# A helical minibinder against single-stranded DNA-binding protein

A phenylalanine sits just past the end of a strand in this site on single-stranded DNA-binding protein, offering an aromatic ring beside a surface of smaller nonpolar and acidic side chains. The binder is a helical miniprotein of 79 residues. Every structure and every effect on binding described here is a computed prediction, not a measurement.

Target sequence: MNKIILAGRLVKEPELKFLDGSGKAVARFTVAVNRKTKGKDGKRETDFFNCVIFGKLAEGITKYANKGQEIVLTGEVRNRSYEDNDNIKRYITEVYVSEFDLFGNYKKEENNNIDYPEELDGDPLF

Starting binder sequence: SRAEIAREAKRALRELARRLPPPASVAFEAASLILEYEPELAQRIVDHAARRHLRRSRDPEIRRLRRLARRLVREYVAQ

Predicted starting complex, target first:
Amino acid sequence: MNKIILAGRLVKEPELKFLDGSGKAVARFTVAVNRKTKGKDGKRETDFFNCVIFGKLAEGITKYANKGQEIVLTGEVRNRSYEDNDNIKRYITEVYVSEFDLFGNYKKEENNNIDYPEELDGDPLF
Amino acid sequence: SRAEIAREAKRALRELARRLPPPASVAFEAASLILEYEPELAQRIVDHAARRHLRRSRDPEIRRLRRLARRLVREYVAQ
Repeated sequence: MNKIILAGRLVKEPELKFLDGSGKAVARFTVAVNRKTKGKDGKRETDFFNCVIFGKLAEGITKYANKGQEIVLTGEVRNRSYEDNDNIKRYITEVYVSEFDLFGNYKKEENNNIDYPEELDGDPLF
Repeated sequence: SRAEIAREAKRALRELARRLPPPASVAFEAASLILEYEPELAQRIVDHAARRHLRRSRDPEIRRLRRLARRLVREYVAQ
């Protein structure tokens, strides 16, 4: 079993590339995740996870996500290696994302616009 | 009590996650896991996922759980 769930926010906008040959899209991004425990100053420490995603999902996240975008995702942790220019074997750990959902931060200037309840509120309720 | 509200909210969220396909299942599972230490983030996840993925659900149990989970999470955050 190899499964991970992350809920956090993007450090910066995703980096989109296309693979040689197939032309398949690849997006790389980093998710900042707050720890459950708090540090001395009463603030939670933050972990950073390198994520990679492929195909239509890579294009989608790149199109709609910017710095600070709140995200929930699932995938699996993969280790890979490569040799650098000095023939030294390097190891990298990445989260290979299979599914994600984006949700917006609340805007102060629109504090009642998107989440503003109306008499019908717009949800198919009940 | 706040602990009881959290327990009931997490149960409803896990039940939604179990009954739904991704990405909705992932959202509700994540919210259940973080509710007690990131309650505002959990609330934003639940409200977004319910609106985006469950808006047109005709399943009565999904509709019941959606209402229950949203209410309990909002109540938990408000305390």

Binder helix 2 initially lies against target I5, T74 and the loop around K36, while helix 3 meets target E70, D101 and that phenylalanine, F103. Each round applies several swaps to the baseline, the best design so far. Swapped positions always belong to the binder.

## Helices 2 and 3 across the target's strands

Round 1 swaps A to Q at position 30, R to K at 44, I to W at 45 and R to H at 52. Binder R44 forms a salt bridge with target E70, and I45 rests on target F103. A30 grazes target I5, A7 and V72, as R52 does target D101. Predicted affinity is far lower, and the baseline stays. No reliable pose emerges, so crowding by the larger glutamine and tryptophan is only a possibility.

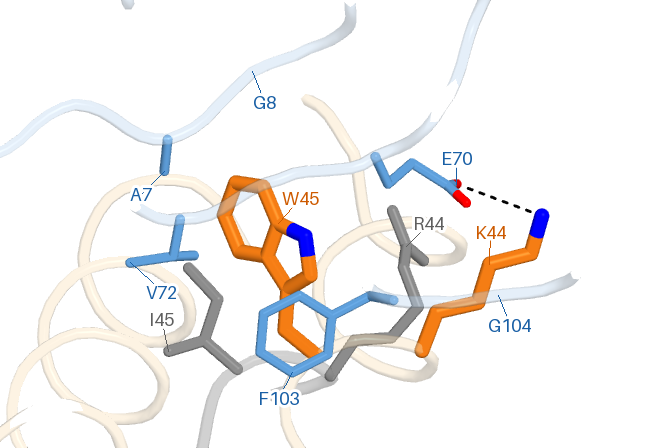
I to W at position 45 and R to K at 44 near target E70, V72 and F103, with old side chains gray, new ones orange and target residues blue. These views use one predicted model apiece and draw its polar contacts as dashes; the text goes by what most predictions agree on, which may be fewer bonds.

Round 2 tries V to Y at position 26, E to R at 38 and H to F at 48. The valine touches target T74, the glutamate hydrogen-bonds to target N34, and the histidine bonds to target D101 and the L102 backbone while leaning on F103. The set is expected to hurt binding and is dropped. The binder cannot be placed with confidence, though lost hydrogen bonds may contribute.

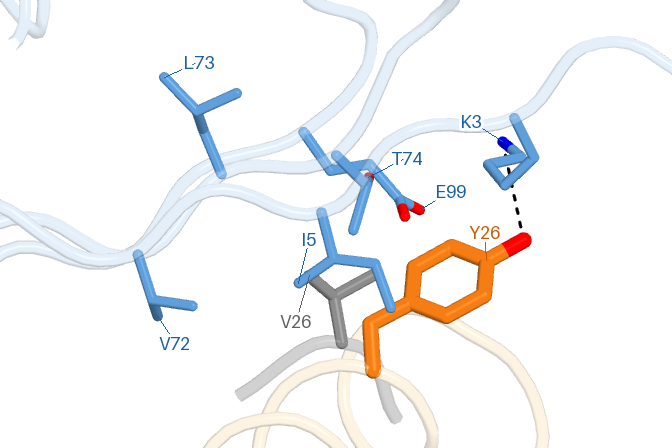
V to Y at position 26, with target I5, V72, T74 and E99.

Round 3 changes H to K at position 53, which hydrogen-bonds to target D101, and R to I at 67, a helix 4 position with no lasting contact. Predicted affinity is about the same, so the baseline stands. In a shifted pose, K53 has no partner and I67 meets target F126. Either the lost bond matters little or the new contact offsets it.

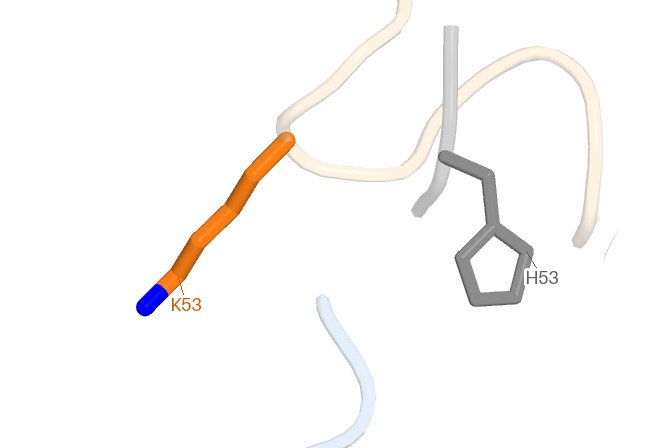
H to K at position 53, with the old binder laid onto the new pose.

Round 4 combines V to R at position 26, E to S at 38 and R to S at 44. The original residues contact target T74, N34 and E70, respectively. Predicted affinity decreases, and the swaps are discarded. The pose is uncertain, but serine cannot replace a salt bridge, and arginine may be a poor match for the largely uncharged surface near position 26.

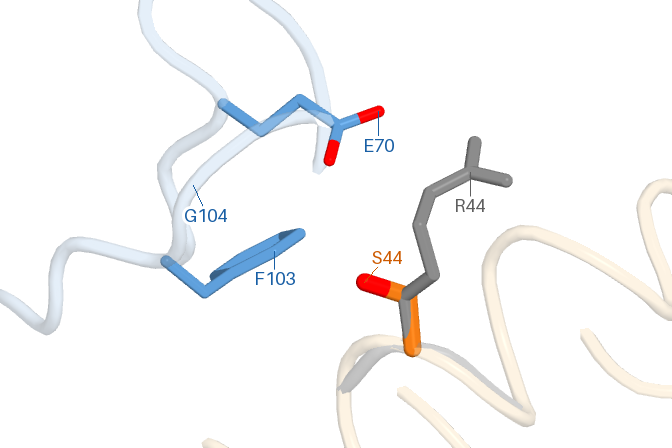
R to S at position 44, laid onto the earlier pose beside target E70, F103 and G104.

Round 5 makes E to I at position 29, Y to Q at 37 and H to K at 53. The glutamate lies on target I5, and the histidine bonds to target D101. The tyrosine rests against target R35, K36 and R44, with a backbone hydrogen bond to the last. Predicted affinity is lower, leaving the baseline in place. Without a dependable pose, contacts cannot explain why.

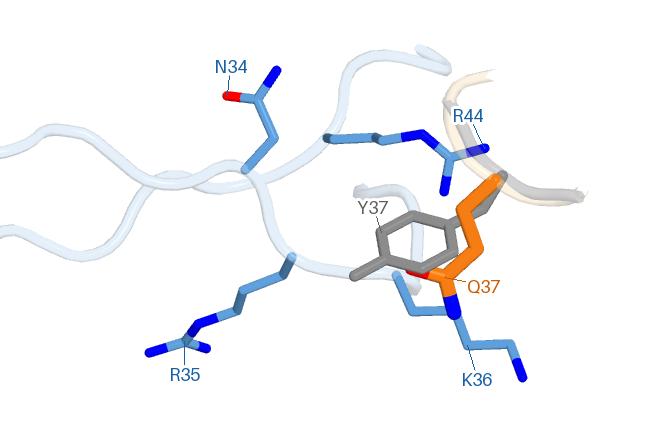
Y to Q at position 37, laid onto the earlier pose beside target R35, K36 and R44.

Round 6 swaps A to L at position 30, E to I at 38, R to I at 52 and R to K at 66. Binder E38 bonds to target N34, A30 and R52 only brush the strands, and R66 has no regular partner. These swaps are expected to hurt and are not kept. Placement is again unreliable. As in round 1, position 30 may lack room for a larger side chain.

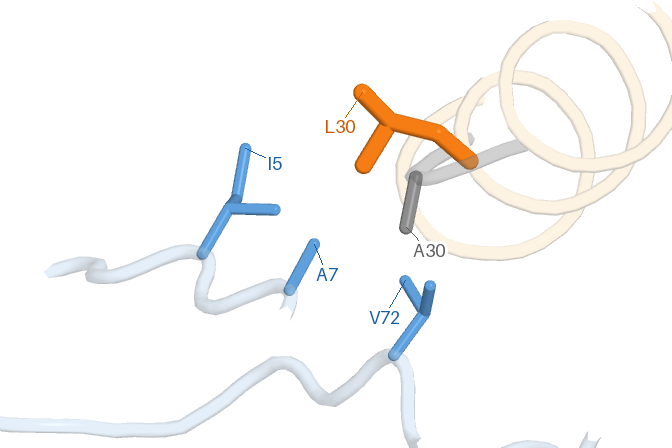
A to L at position 30, with target I5, A7 and V72.

## Around target K36, A7 and D101

Round 7 changes Y to H at position 37, L to M at 41 and R to K at 56. The tyrosine lies against target R35, K36 and R44, the leucine touches target E70, and the arginine skims target P124. Predicted affinity increases, and this becomes the baseline.

The pose shifts: H37 keeps target K36, M41 reaches target A7 and F103, and K56 is free. Binder V26 gains target V72 and binder R52 gains target Y116, while binder R44 loses its packing against target E70. Flexible, nonpolar methionine plausibly suits the surface between an alanine and an aromatic ring, although no swap is isolated.

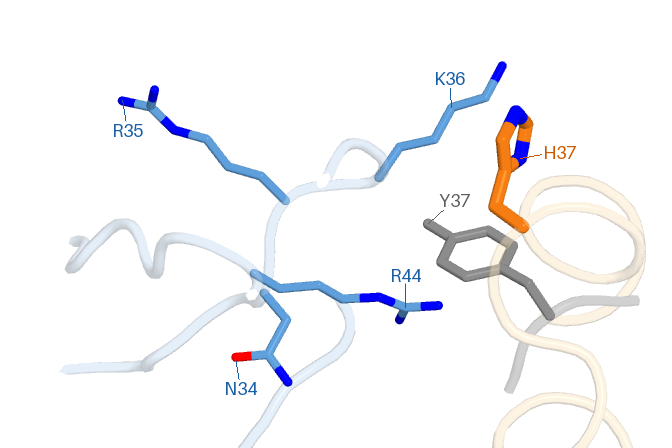
Y to H at position 37, with target N34, R35, K36 and R44.

Round 8 makes A to S at position 27, which lightly touches target V72 and D101, and K to R at 56, which has no stable contact. Predicted affinity is higher, and both swaps carry forward. S27 sits against target D101 and hydrogen-bonds to it, while R56 stays unengaged. The likely reason is that a hydroxyl gives the carboxylate a partner while adding little bulk.

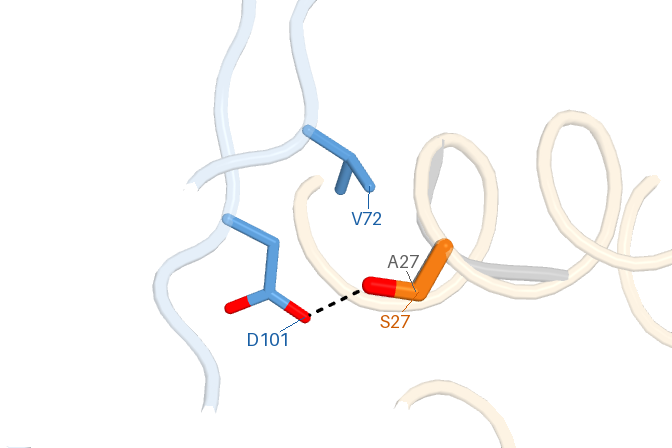
A to S at position 27 near target V72 and D101, with the old binder laid onto the new pose.

Round 9 introduces E to D at position 29, M to D at 41, and R to E at both 52 and 63. The glutamate touches target I5 and the methionine target F103, while neither arginine holds a contact in this baseline. Predicted affinity decreases sharply, and the set is dropped. The binder shifts, D29 loses target I5, and D41 lands near target E70. E52 grazes target Y106 and K108, and V26 gains target F100. Replacing nonpolar packing with repulsion between two acids probably outweighs those additions.

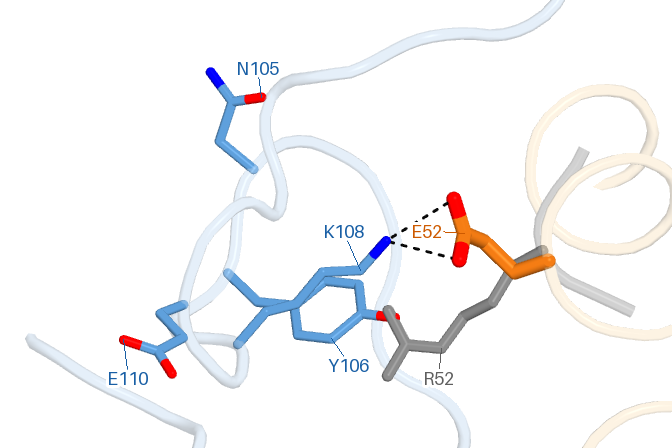
R to E at position 52, with target N105, Y106, K108 and E110.

Round 10 tries E to D at position 29, M to W at 41, I to V at 45 and H to I at 48. The glutamate contacts target I5, and the others surround target F103. I45 also touches target V72, and H48 bonds to the target's L102 backbone. The combination is expected to hurt greatly, so the baseline holds.

In an altered pose, W41 meets target A7, G8 and E70, hydrogen-bonding to the last, but misses F103. V45 and I48 retain only target F103, and D29 scarcely reaches target I5. Binder R52 gains bonds to target D101 and L102, while H53 stops packing against that aspartate. A bulky ring beside shortened neighbours may spoil the fit of helix 3.

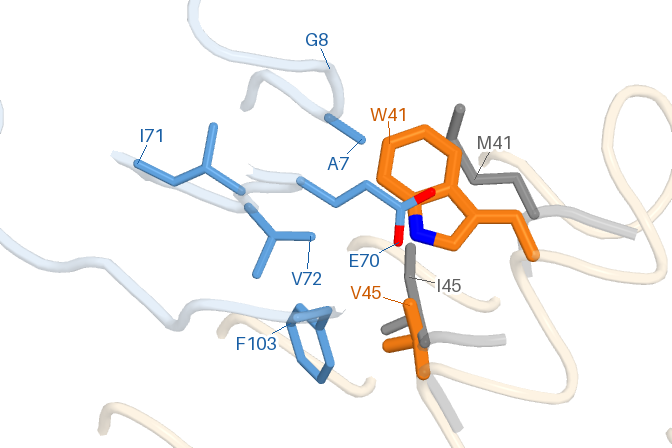
M to W at position 41 and I to V at 45, with target A7, E70, V72 and F103.

## The strand surface around target V72

Round 11 swaps A to V at position 12, L to M at 13, V to L at 26 and S to E at 57. Only V26 has regular partners, target V72 and L73. The swaps are expected to help, and all enter the baseline. L26 keeps those partners and extends to target T74, E99 and F100, while binder H48 regains its hydrogen bond to target D101. Leucine's longer reach is the likeliest cause, since the other new residues stay off the interface.

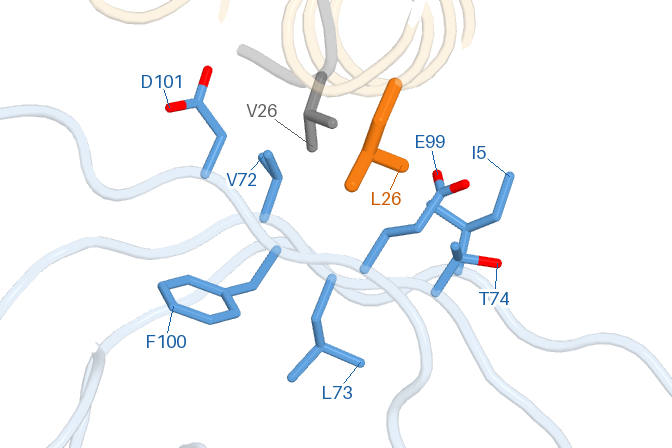
V to L at position 26, with target V72, L73, T74, E99 and F100.

Round 12 makes S to G at position 1, R to L at 14, L to V at 26 and M to F at 41. The first two lack steady contacts, L26 covers the patch around target V72, and M41 spans target A7 and F103. Predicted affinity is lower, and nothing is kept.

The binder moves, leaving V26 on target I5 and F41 on target A7, G8, E70 and F103. Binder P22 loses target E99, and P23 and S27 lose target D101. Target R9 pairs with binder E38 but also nears the like charge of binder R44. The shorter valine and rigid ring may together unseat the start of helix 2.

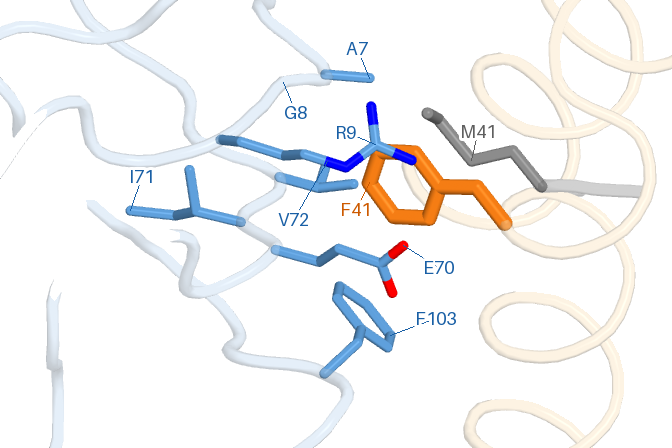
M to F at position 41, with target A7, G8, E70 and F103.

## The target's K36 loop, E70 and F103

Round 13 changes H to E at position 37 and H to W at 48. H37 touches target K36 and has a backbone hydrogen bond to target R44. H48 bonds to target D101 and the L102 backbone and lies against L102 and F103. Predicted affinity is essentially unchanged, and the baseline remains. E37 still touches target K36, while W48 spreads over target F103, G104 and N105. Broader packing may compensate for the lost hydrogen bonds.

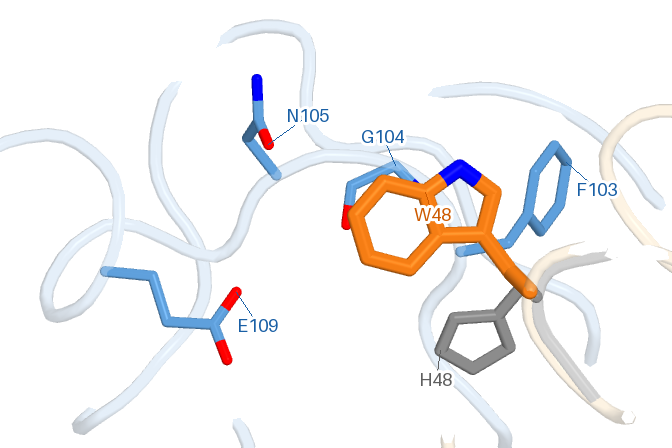
H to W at position 48 near target F103, G104 and N105, with the old binder laid onto the new pose.

Round 14 pairs H to E at position 37 with R to Y at 44. The histidine contacts target K36 and R44, while the binder's arginine forms a salt bridge with target E70 and leans on target F103. Predicted affinity is much lower, and the pair is discarded. Y44 touches the same partners and hydrogen-bonds to target E70 and the G104 backbone. E37 hardly reaches target K36, I45 loses target V72, and H48 loses its bond to target D101. Since round 13 tolerates E37, suspicion falls on the lost charge pair, though neither round tests a swap alone.

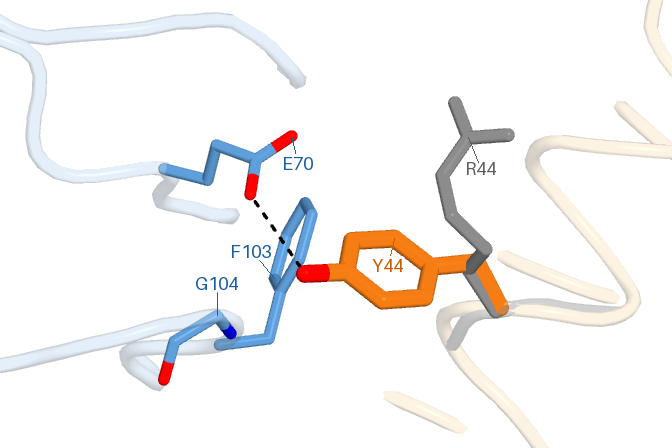
R to Y at position 44 near target E70, F103 and G104, with the old binder laid onto the new pose.

Round 15 tries E to S at position 38, M to Q at 41 and H to L at 53. The glutamate forms a salt bridge with target R44, the methionine covers target A7 and F103, and the histidine bonds to target D101. Predicted affinity decreases steeply, so the baseline stays.

Q41 keeps methionine's partners and bonds to the target's A7 backbone, but S38 is unpaired and L53 only brushes target D101. Binder H37 loses its backbone bond, I45 loses target V72, and binder R44 packs against target E70 while approaching the positive target R9. Lost polar anchors and an amide on a nonpolar patch could both contribute.

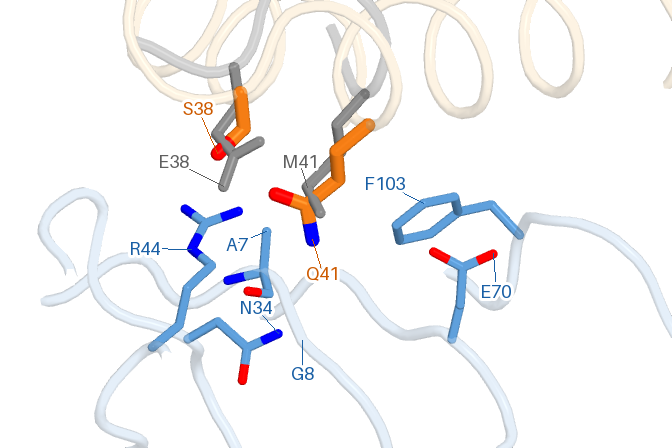
M to Q at position 41 and E to S at 38, with target A7, N34, R44 and F103.

Round 16 swaps S to N at position 27, I to V at 34, I to W at 45 and H to M at 48. S27 bonds to target D101, I34 grazes target A7, I45 touches target V72 and F103, and H48 engages target D101 through F103. The set is expected to hurt and is not adopted.

N27 and V34 preserve the old contacts. W45 spreads over target E70 to V72 and D101 to F103, bonding to E70, while M48 keeps only target F103. Binder M41 loses that ring and H53 its packing on target D101, which gains a salt bridge from binder R52. Binder R44 again nears target R9. Tryptophan seems to win its contacts at its neighbours' expense.

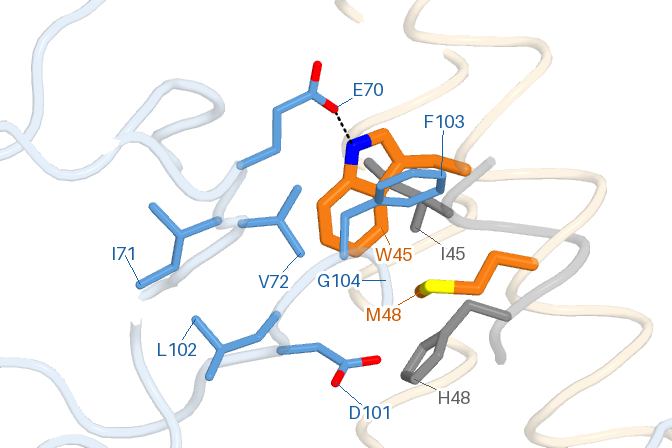
I to W at position 45 and H to M at 48, with target E70, V72, D101 and F103.

## The whole interface

The best design comes from round 11, with a confidently modelled interface and far higher predicted affinity than the start. It carries V12, M13, L26, S27, H37, M41 and E57, with position 56 back at arginine.

Final binder sequence: SRAEIAREAKRVMRELARRLPPPASLSFEAASLILEHEPEMAQRIVDHAARRHLRRERDPEIRRLRRLARRLVREYVAQ

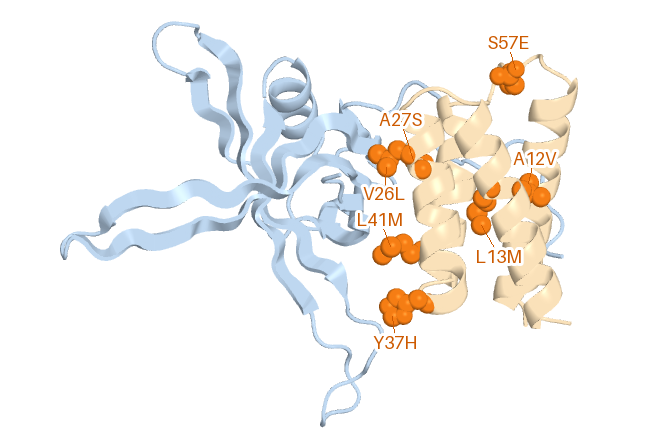
The final complex, with the target pale blue, the binder pale orange and side chains that differ from the start as orange spheres.

## What this target wants from a binder

The predictions favor medium-sized nonpolar side chains at the centre: leucine at binder position 26 over target V72 to T74, E99 and F100, methionine at 41 between target A7 and F103, and isoleucine at 45 between target V72 and F103. A small alanine at 30 fits beside them.

Around that core, they favor matched polar partners. Binder S27, H48 and H53 hydrogen-bond to target D101, binder R44 pairs with target E70, and binder H37 and E38 hold target K36 and R44. There is some latitude, since lysine at 53, or glutamate at 37 with tryptophan at 48, appears in designs with unchanged predicted affinity.

The predictions disfavor designs with aromatic or polar residues at 41, tryptophan at 45, larger residues at 30, or replacements for binder E29, E38 or R44. All of these lessons come from combined swaps, so they are inferences. Across them, extra contacts at one position tend not to raise predicted affinity when neighbouring residues lose their own.